# A nanobody against an HTH domain-containing protein from Aquimarina

Target sequence: MNVIIKQIELIERVDQLIRLQATGCPISLSQRLGVSRTTLYRLINTMKELNAPVTYDPAAQSFVYEEAVGFQFGFYGRGVIRNTLMKHS

Starting nanobody, numbered sequentially along the chain: QVQLVESGGGLVQAGGSLRLSCTASGRTSGIVGTAWFRQAPGKERDRVSAIFFDDGFIWYHDSVKGRFTISRDNAKNTVYLQMNSLKPEDTAVYYCAALSREGTPYERYKVYWGQGTQVTVSS

Backbone model:
């Protein structure tokens, strides 16, 4: 598997878990993802470099976003983009 | 365009059981996971449990682990929360939330919420 695709898949999984507040603590999350704690923190740092406002909330026992953020990856047709812009007007 | 309806709430004595249901309708094929949250009076909404559909991953908050069980009936588009050994501290409005994959470049995932169902546990 391509290293870039693997990283994006891990980021997408973390994003899903954050949105339902279900990452667990860093140890639990690293075990779920099948990575070391060191690799997990590198992944979180990568998300921050990509402008994700991610932080760990001990009270929530989850990584959380500090503000609303959208996640997207891949190529989309122009019809999809057009519909989204009309939805926000 | 996902609608969620919770049901199964009510009044129960401490030590009792309830089963909550969260039934999804609309564009349900994009749902990748469902979670239960609860909000007690004067408190912030708190997470309870989640289930992700692709790998069956299940998460429980420590305060409910061993007492609550989340499950799914894919054929009925319904996620359940079996709540056993209920305590007065479990009294809250319970909300289900569905995480849906959206097909737009601006919003890959969106969370849809139900309107909630009241659970009251008397001592």
């Amino acid at each position: 598997m391509n290293v870039i695709i693997k990283q994006i898949e891990l980021i997408e999984r973390v994003d899903q878990l954050i949105r339902l507040q279900a990452t667990g603590c860093p140890i639990s999350l690293s075990q779920r993802l099948g990575v070391s704690r060191t690799t997990l923190y590198r992944l979180i740092n990568t998300m921050k470099e990509l402008n994700a406002p991610v932080t760990y909330d001990p009270a929530a026992q989850s990584f959380v976003y500090e503000e609303a953020v959208g996640f997207q990856f891949g190529f989309y047709g122009r019809g999809v983009i057009r519909n989204t812009l009309m939805k926000h007007s | 365009q996902v609608q969620l309806v919770e049901s199964g709430g009510g009044l129960v004595q401490a030590g009792g059981s309830l089963r909550l249901s969260c039934t999804a309708s609309g564009r349900t094929s994009g749902i990748v996971g469902t979670a239960w949250f609860r909000q007690a009076p004067g408190k912030e909404r708190d997470r309870v449990s989640a289930i992700f559909f692709d790998d069956g991953f299940i998460w429980y908050h420590d305060s409910v682990k061993g007492r609550f069980t989340i499950s799914r009936d894919n054929a009925k588009n319904t996620v359940y929360l079996q709540m056993n050994s209920l305590k007065p501290e479990d009294t809250a409005v319970y909300y289900c939330a569905a995480l849906s994959r959206e097909g737009t470049p601006y919003e890959r995932y969106k969370v849809y919420w139900g309107q909630g169902t009241q659970v009251t546990v008397s001592s």

Every structure and outcome here is a computed prediction, and none has been measured.

## The CDR loops and the target's helices

What does F57E+T104N do, in the binder's CDR2 and CDR3?

Result: It comes out far behind the starting design in the prediction, with no reliable pose. Binder Phe57 rests against target Leu17 and Arg32, while Thr104 only grazes the target. Glutamate probably covers a leucine poorly, but the two substitutions cannot be separated.

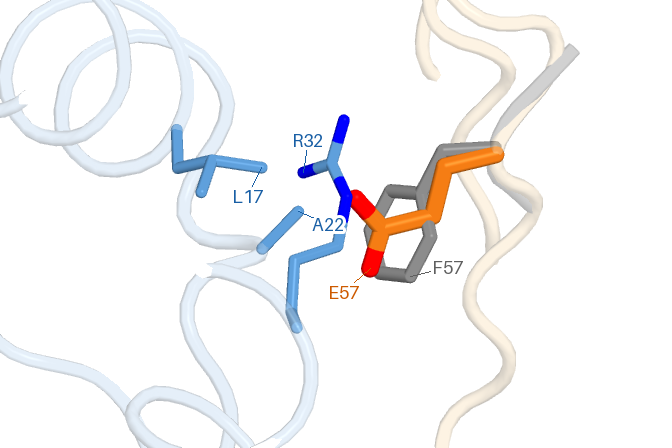
F57E overlaid on the earlier pose, with the old side chain gray, the new one orange, and target Leu17, Ala22 and Arg32 blue. Here and below, any dashes link polar atoms that lie close in one sampled model; a bond that most other predictions lack is treated as absent in the text.

How does V32Y+Y106K fare, in CDR1 and CDR3?

Result: The predicted effect is strongly negative, and the binder's placement becomes uncertain. Binder Val32 brushes target Gln16, and Tyr106 lies against target Thr84. Added bulk at 32 or positive charge at 106 could be responsible.

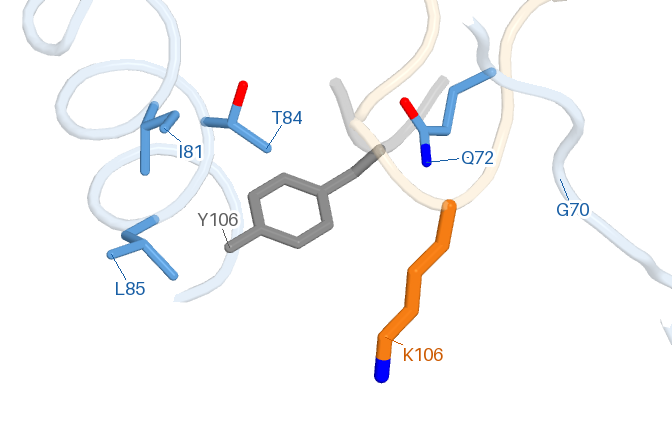
Y106K overlaid on the earlier pose, near target Ile81, Thr84 and Leu85.

What about F57Q+R108H, in CDR2 and CDR3?

Result: This variant is expected to reduce affinity sharply and has no dependable pose. Binder Arg108 forms a salt bridge with target Glu12 and hydrogen bonds with Phe71, Phe73 and Tyr76. Shorter, mostly neutral histidine is unlikely to keep that network, though the Phe57 ring is also gone.

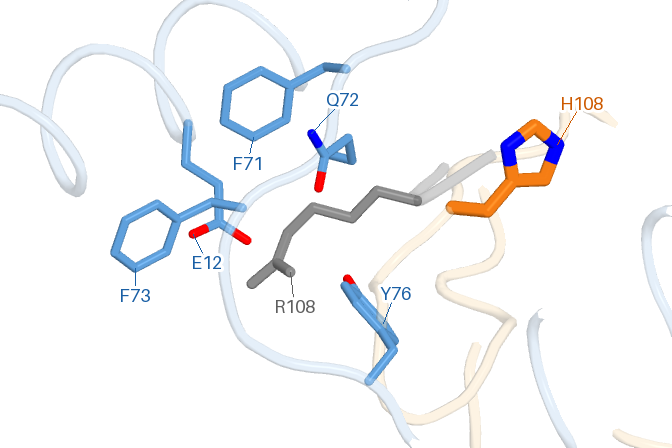
R108H overlaid on the earlier pose, with target Glu12, Phe71, Gln72, Phe73 and Tyr76.

What happens with V111G in CDR3?

Result: It falls far behind in the prediction, without a settled pose. Binder Val111 only skims target Arg19, too little contact to explain the loss. Glycine may make the loop too flexible.

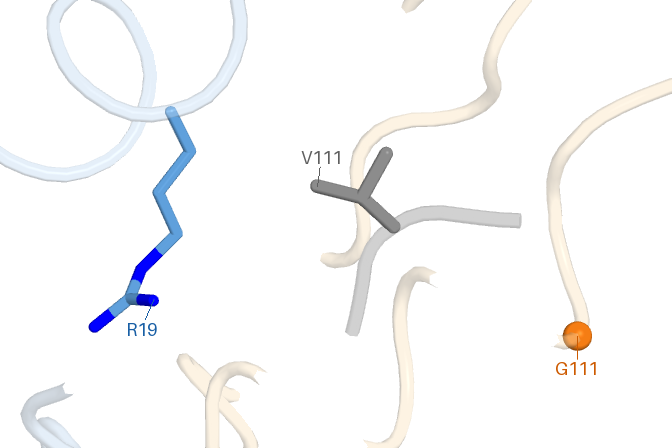
V111G overlaid on the earlier pose, beside target Arg19.

How does A35Q+A50V+Y106R do, across all three CDRs?

Result: The predicted effect is heavily negative, and no trustworthy pose emerges. Binder Ala35 sits against target Leu20, and Ala50 lies near target Ala22. Larger residues may crowd this patch, although replacing binder Tyr106 could also matter.

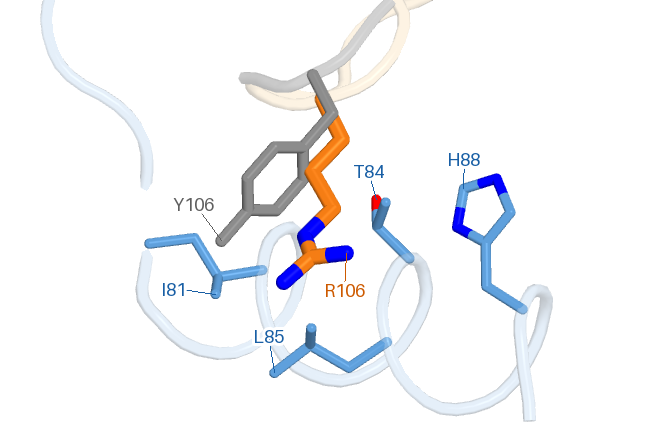
Y106R overlaid on the earlier pose, near target Ile81, Thr84, Leu85 and His88.

What follows from G33A in CDR1?

Result: Predicted affinity drops steeply, and the pose is uncertain. Binder Gly33 makes only glancing contact with target Leu20. Perhaps a methyl group does not fit, or the backbone needs a shape that glycine allows.

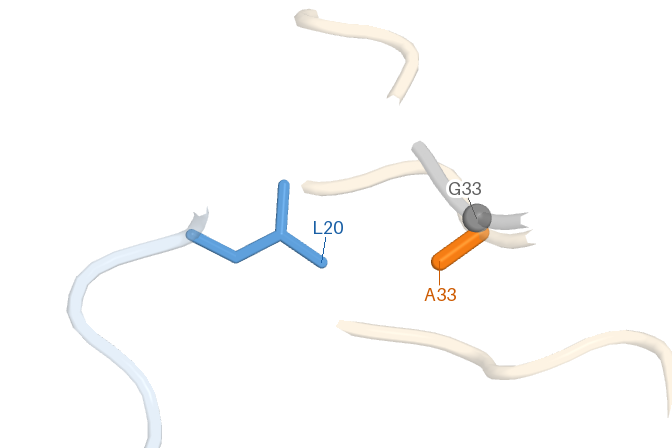
G33A beside target Leu20.

And G33A+F57A, in CDR1 and CDR2?

Result: This too comes out far behind in the prediction, with no reliable pose. Alanine removes the ring that covers target Leu17 and Arg32. Since G33A alone causes a large loss, however, this says little about binder position 57.

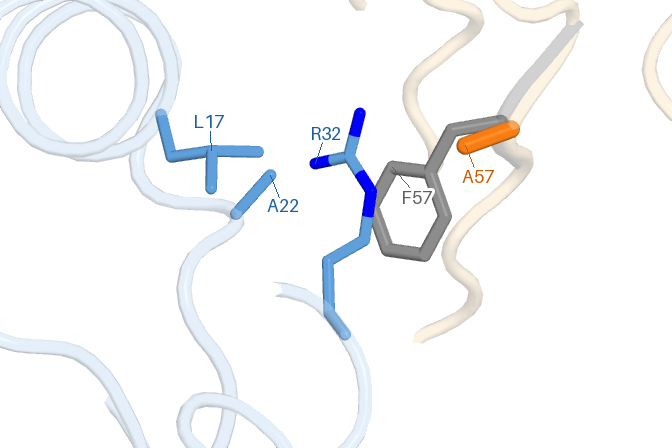
F57A overlaid on the earlier pose, with target Leu17, Ala22 and Arg32.

## CDR3 and the target's Gly70–Phe73 loop

What does F53Y+Y106D+E107D do, in CDR2 and CDR3?

Result: It comes out ahead in the prediction and becomes the running best. Binder Glu107 only grazed target Phe71, whereas Asp107 bonds to that residue's backbone, packs against Gly70 and forms a salt bridge with Arg19. Binder Asp106 sits lightly by the same loop, away from target Thr84, and position 53 has no steady contact before or after.

Binder Thr104 and Arg108 gain hydrogen bonds to target Gln72, and binder Tyr109 to target Arg19, while binder Pro105 leaves target Tyr76 and Ile81. CDR3 appears to reseat, though no substitution can take sole credit.

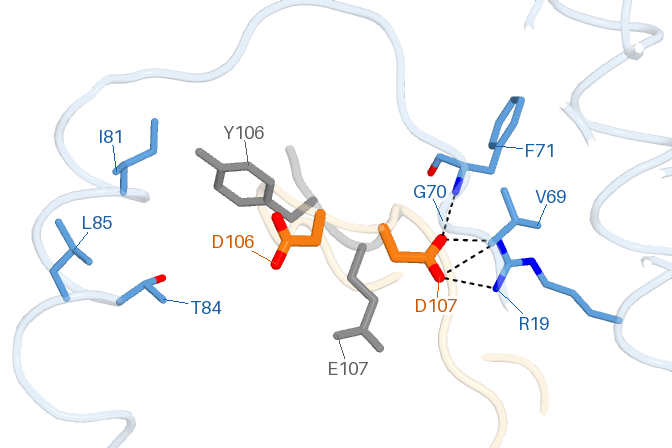
Y106D+E107D with target Arg19, Gly70, Phe71 and Thr84.

How does D55E+F57M+R108Y fare, in the same two loops?

Result: It is expected to reduce affinity greatly relative to the running best. Binder Tyr108 touches target Gln72 but lacks arginine's salt bridge to Glu12 and its hydrogen bonds, and binder Asp107 loses its partners too. Binder Met57 contacts target Arg13 and Leu17 instead of Arg32, and position 55 loses its faint touch on Arg13. The disrupted CDR3 network is a plausible cause.

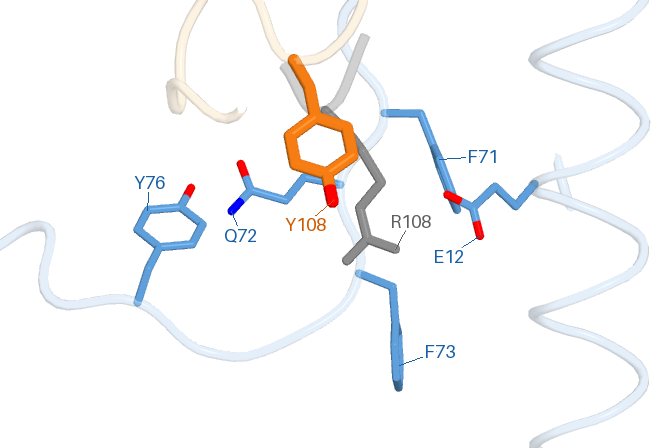
R108Y with target Glu12, Phe71, Gln72 and Phe73.

What comes of G103D in CDR3?

Result: The predicted effect is positive, making this the running best. Binder Gly103 had no steady contact, but aspartate accepts a hydrogen bond from target Gln72. That bond seems to outweigh the lost salt bridge between binder Arg101 and target Glu12.

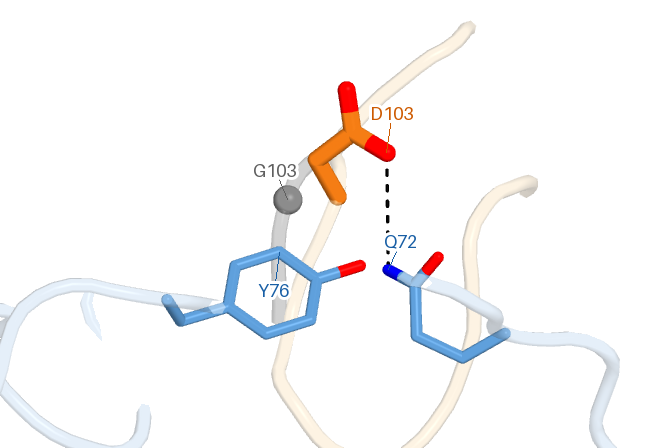
G103D near target Gln72 and Tyr76.

How about R101N, also in CDR3?

Result: It lands behind the running best in the prediction. Binder Arg101 now only brushes target Glu12, and asparagine makes no lasting contact. A positive charge near that glutamate may help even without a salt bridge.

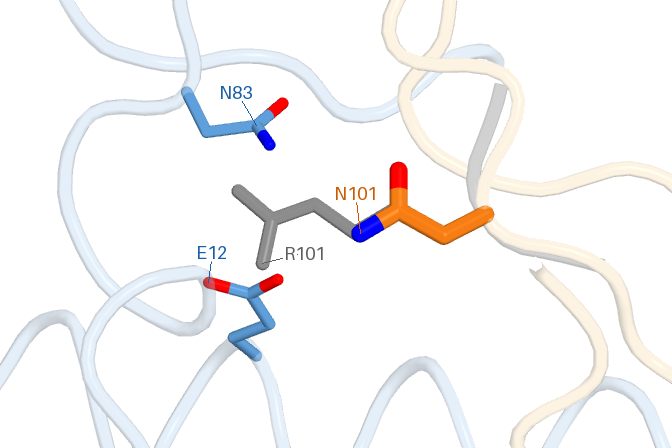
R101N with target Glu12 and Asn83.

What does D107P do in this loop?

Result: It is expected to reduce affinity. Proline has neither a charge nor a backbone NH, and it loses aspartate's contacts with target Arg19, Gly70 and Phe71. Binder Thr104 and Arg108 also lose bonds, suggesting that Asp107 positions its neighbours. Regained salt bridges from binder Asp55 and Arg101 do not compensate.

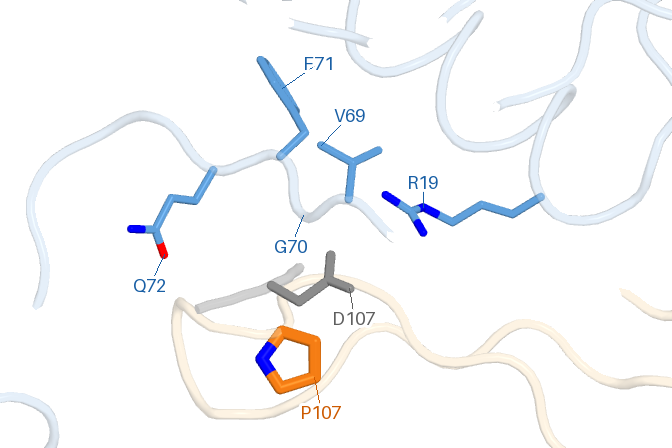
D107P with target Arg19, Gly70, Phe71 and Gln72.

## Around the target's Leu17, Leu20 and Ala22

What is the effect of F57E+E102M+Y112S, in CDR2 and CDR3?

Result: The variant trails the running best by a wide margin in the prediction. Binder Glu57 gives up the packing on target Leu17 and merely grazes Arg13 and Arg32, despite their opposite charge. Binder positions 102 and 112 have no steady contact either way, so the missing ring is the likeliest cause, though folding effects remain possible.

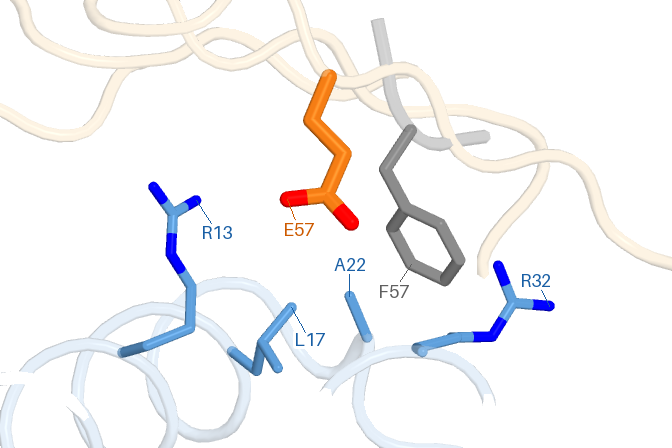
F57E with target Arg13, Leu17 and Arg32.

How does W59L+L99T do, in CDR2 and CDR3?

Result: It is expected to enhance affinity and is carried forward as the running best. Binder Leu59 keeps tryptophan's contact with target Ala22, which binder Phe52 now reaches too. Binder Thr99 only skims target Arg19 and Leu20, where leucine packed against both and Gln16, while binder Val111 now presses on Arg19. Smaller side chains may let their neighbours settle closer.

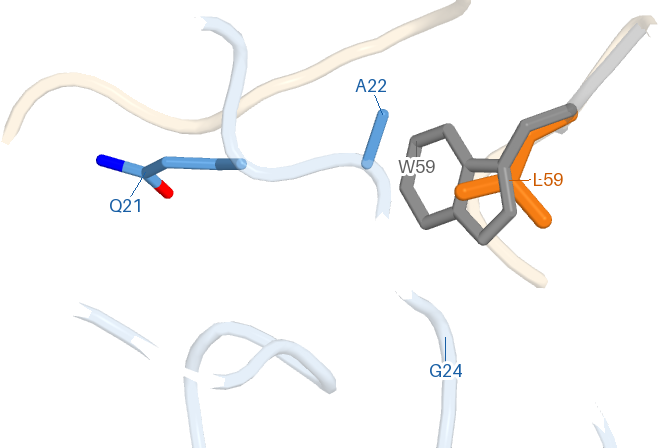
W59L with target Gln21, Ala22 and Gly24.

What happens with A50E in CDR2?

Result: The predicted effect is strongly negative, with no dependable pose. Binder Ala50 just reaches target Ala22. Glutamate would probably force a larger, charged group into a tight, mostly nonpolar spot.

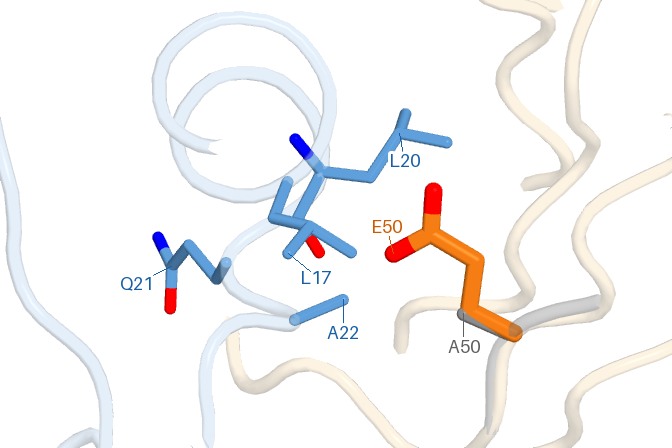
A50E overlaid on the earlier pose, with target Leu17, Leu20, Gln21 and Ala22.

And F57A+T99L+D103L, across CDR2 and CDR3?

Result: It comes out far behind in the prediction. Binder Leu99 recovers its packing on target Gln16, Arg19 and Leu20, but Ala57 leaves target Leu17 and Arg32, and Leu103 cannot hydrogen bond to target Gln72. Those losses prevent a verdict on position 99 itself.

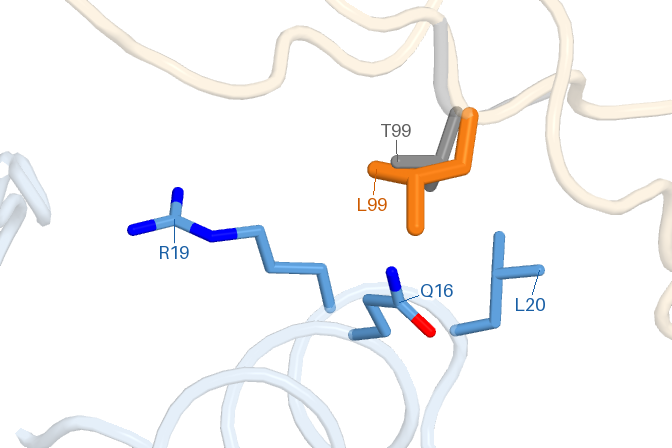
T99L with target Gln16, Arg19 and Leu20.

What does the reversal L59W do in CDR2?

Result: It is expected to reduce affinity greatly. Both side chains touch target Ala22, and binder Arg47 even gains packing on target Ala60 and Gln61, so the contacts do not explain the drop. This lone substitution does show that the prediction prefers leucine here when Thr99 is present.

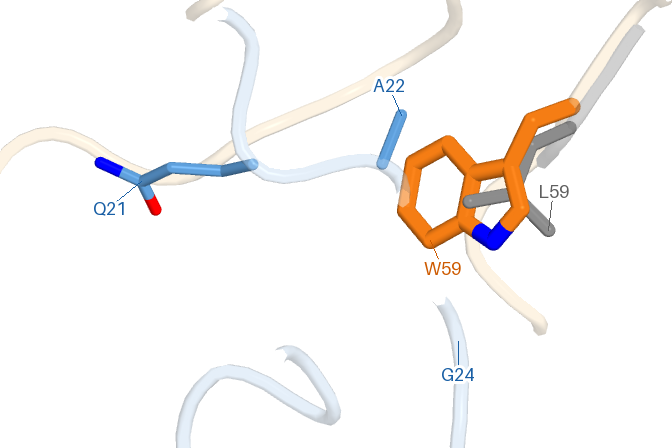
L59W with target Gln21, Ala22 and Gly24.

How does V111A fare in CDR3?

Result: The predicted effect is large and negative. Binder Val111 packs against target Arg19, which alanine hardly reaches. The salt bridge from binder Asp107 to Arg19 disappears, as do hydrogen bonds from binder Asp62 and Thr104, despite new contacts by binder Val32 and Thr99. Valine may hold the arginine and CDR3 in register, which would also fit the result with glycine.

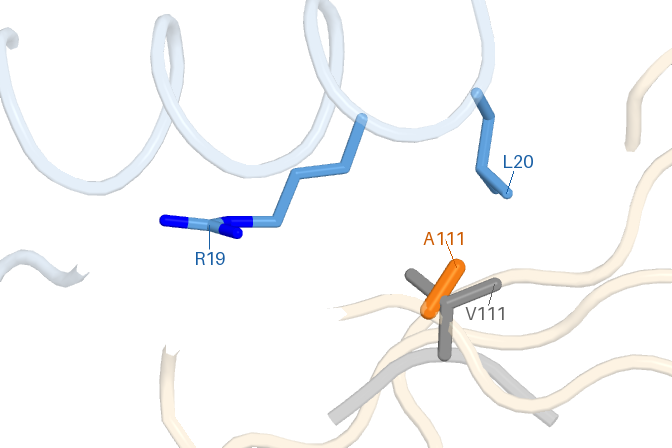
V111A with target Arg19 and Leu20.

## The whole interface

The best design overall carries F53Y+W59L+L99T+G103D+Y106D+E107D. It comes out far ahead of the start in the prediction, with a confidently modelled interface.

Final sequence: QVQLVESGGGLVQAGGSLRLSCTASGRTSGIVGTAWFRQAPGKERDRVSAIFYDDGFILYHDSVKGRFTISRDNAKNTVYLQMNSLKPEDTAVYYCAATSREDTPDDRYKVYWGQGTQVTVSS

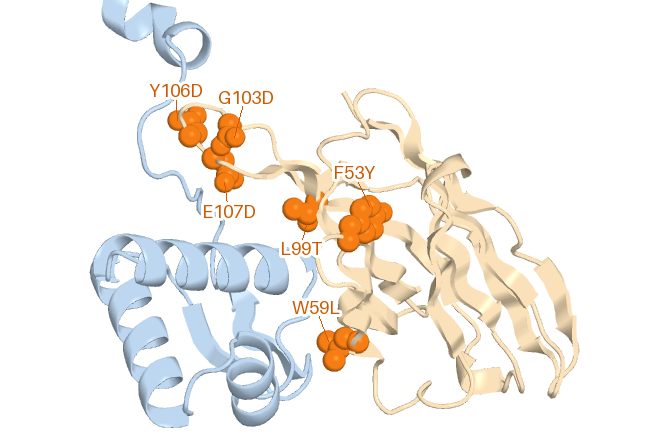
The final complex, with the target pale blue, the binder pale orange, and side chains that differ from the start as orange spheres.

The predictions favor a snug nonpolar surface over target Leu17, Leu20 and Ala22, built from binder Ala35, Phe37, Phe52, Phe57 and Leu59. At its edge, binder Asp54 and Asp55 pair with target Arg13 and Arg32. Every variant lacking Phe57 falls behind, although each carries other substitutions too.

In CDR3, they favor charged and polar partners: binder Arg108 and Tyr109 for target Glu12, Asp103 for target Gln72, and Asp107 for target Arg19 and the Phe71 backbone. Binder Val111 supplies branched, nonpolar support against Arg19, and Arg101 is preferred to asparagine.

They argue against enlarging binder Gly33, placing glutamate at 50, restoring tryptophan at 59, putting proline at 107 or shrinking Val111. Replacing Arg108 or placing a positive charge at 106 also looks unfavorable, though that evidence comes only from combined substitutions.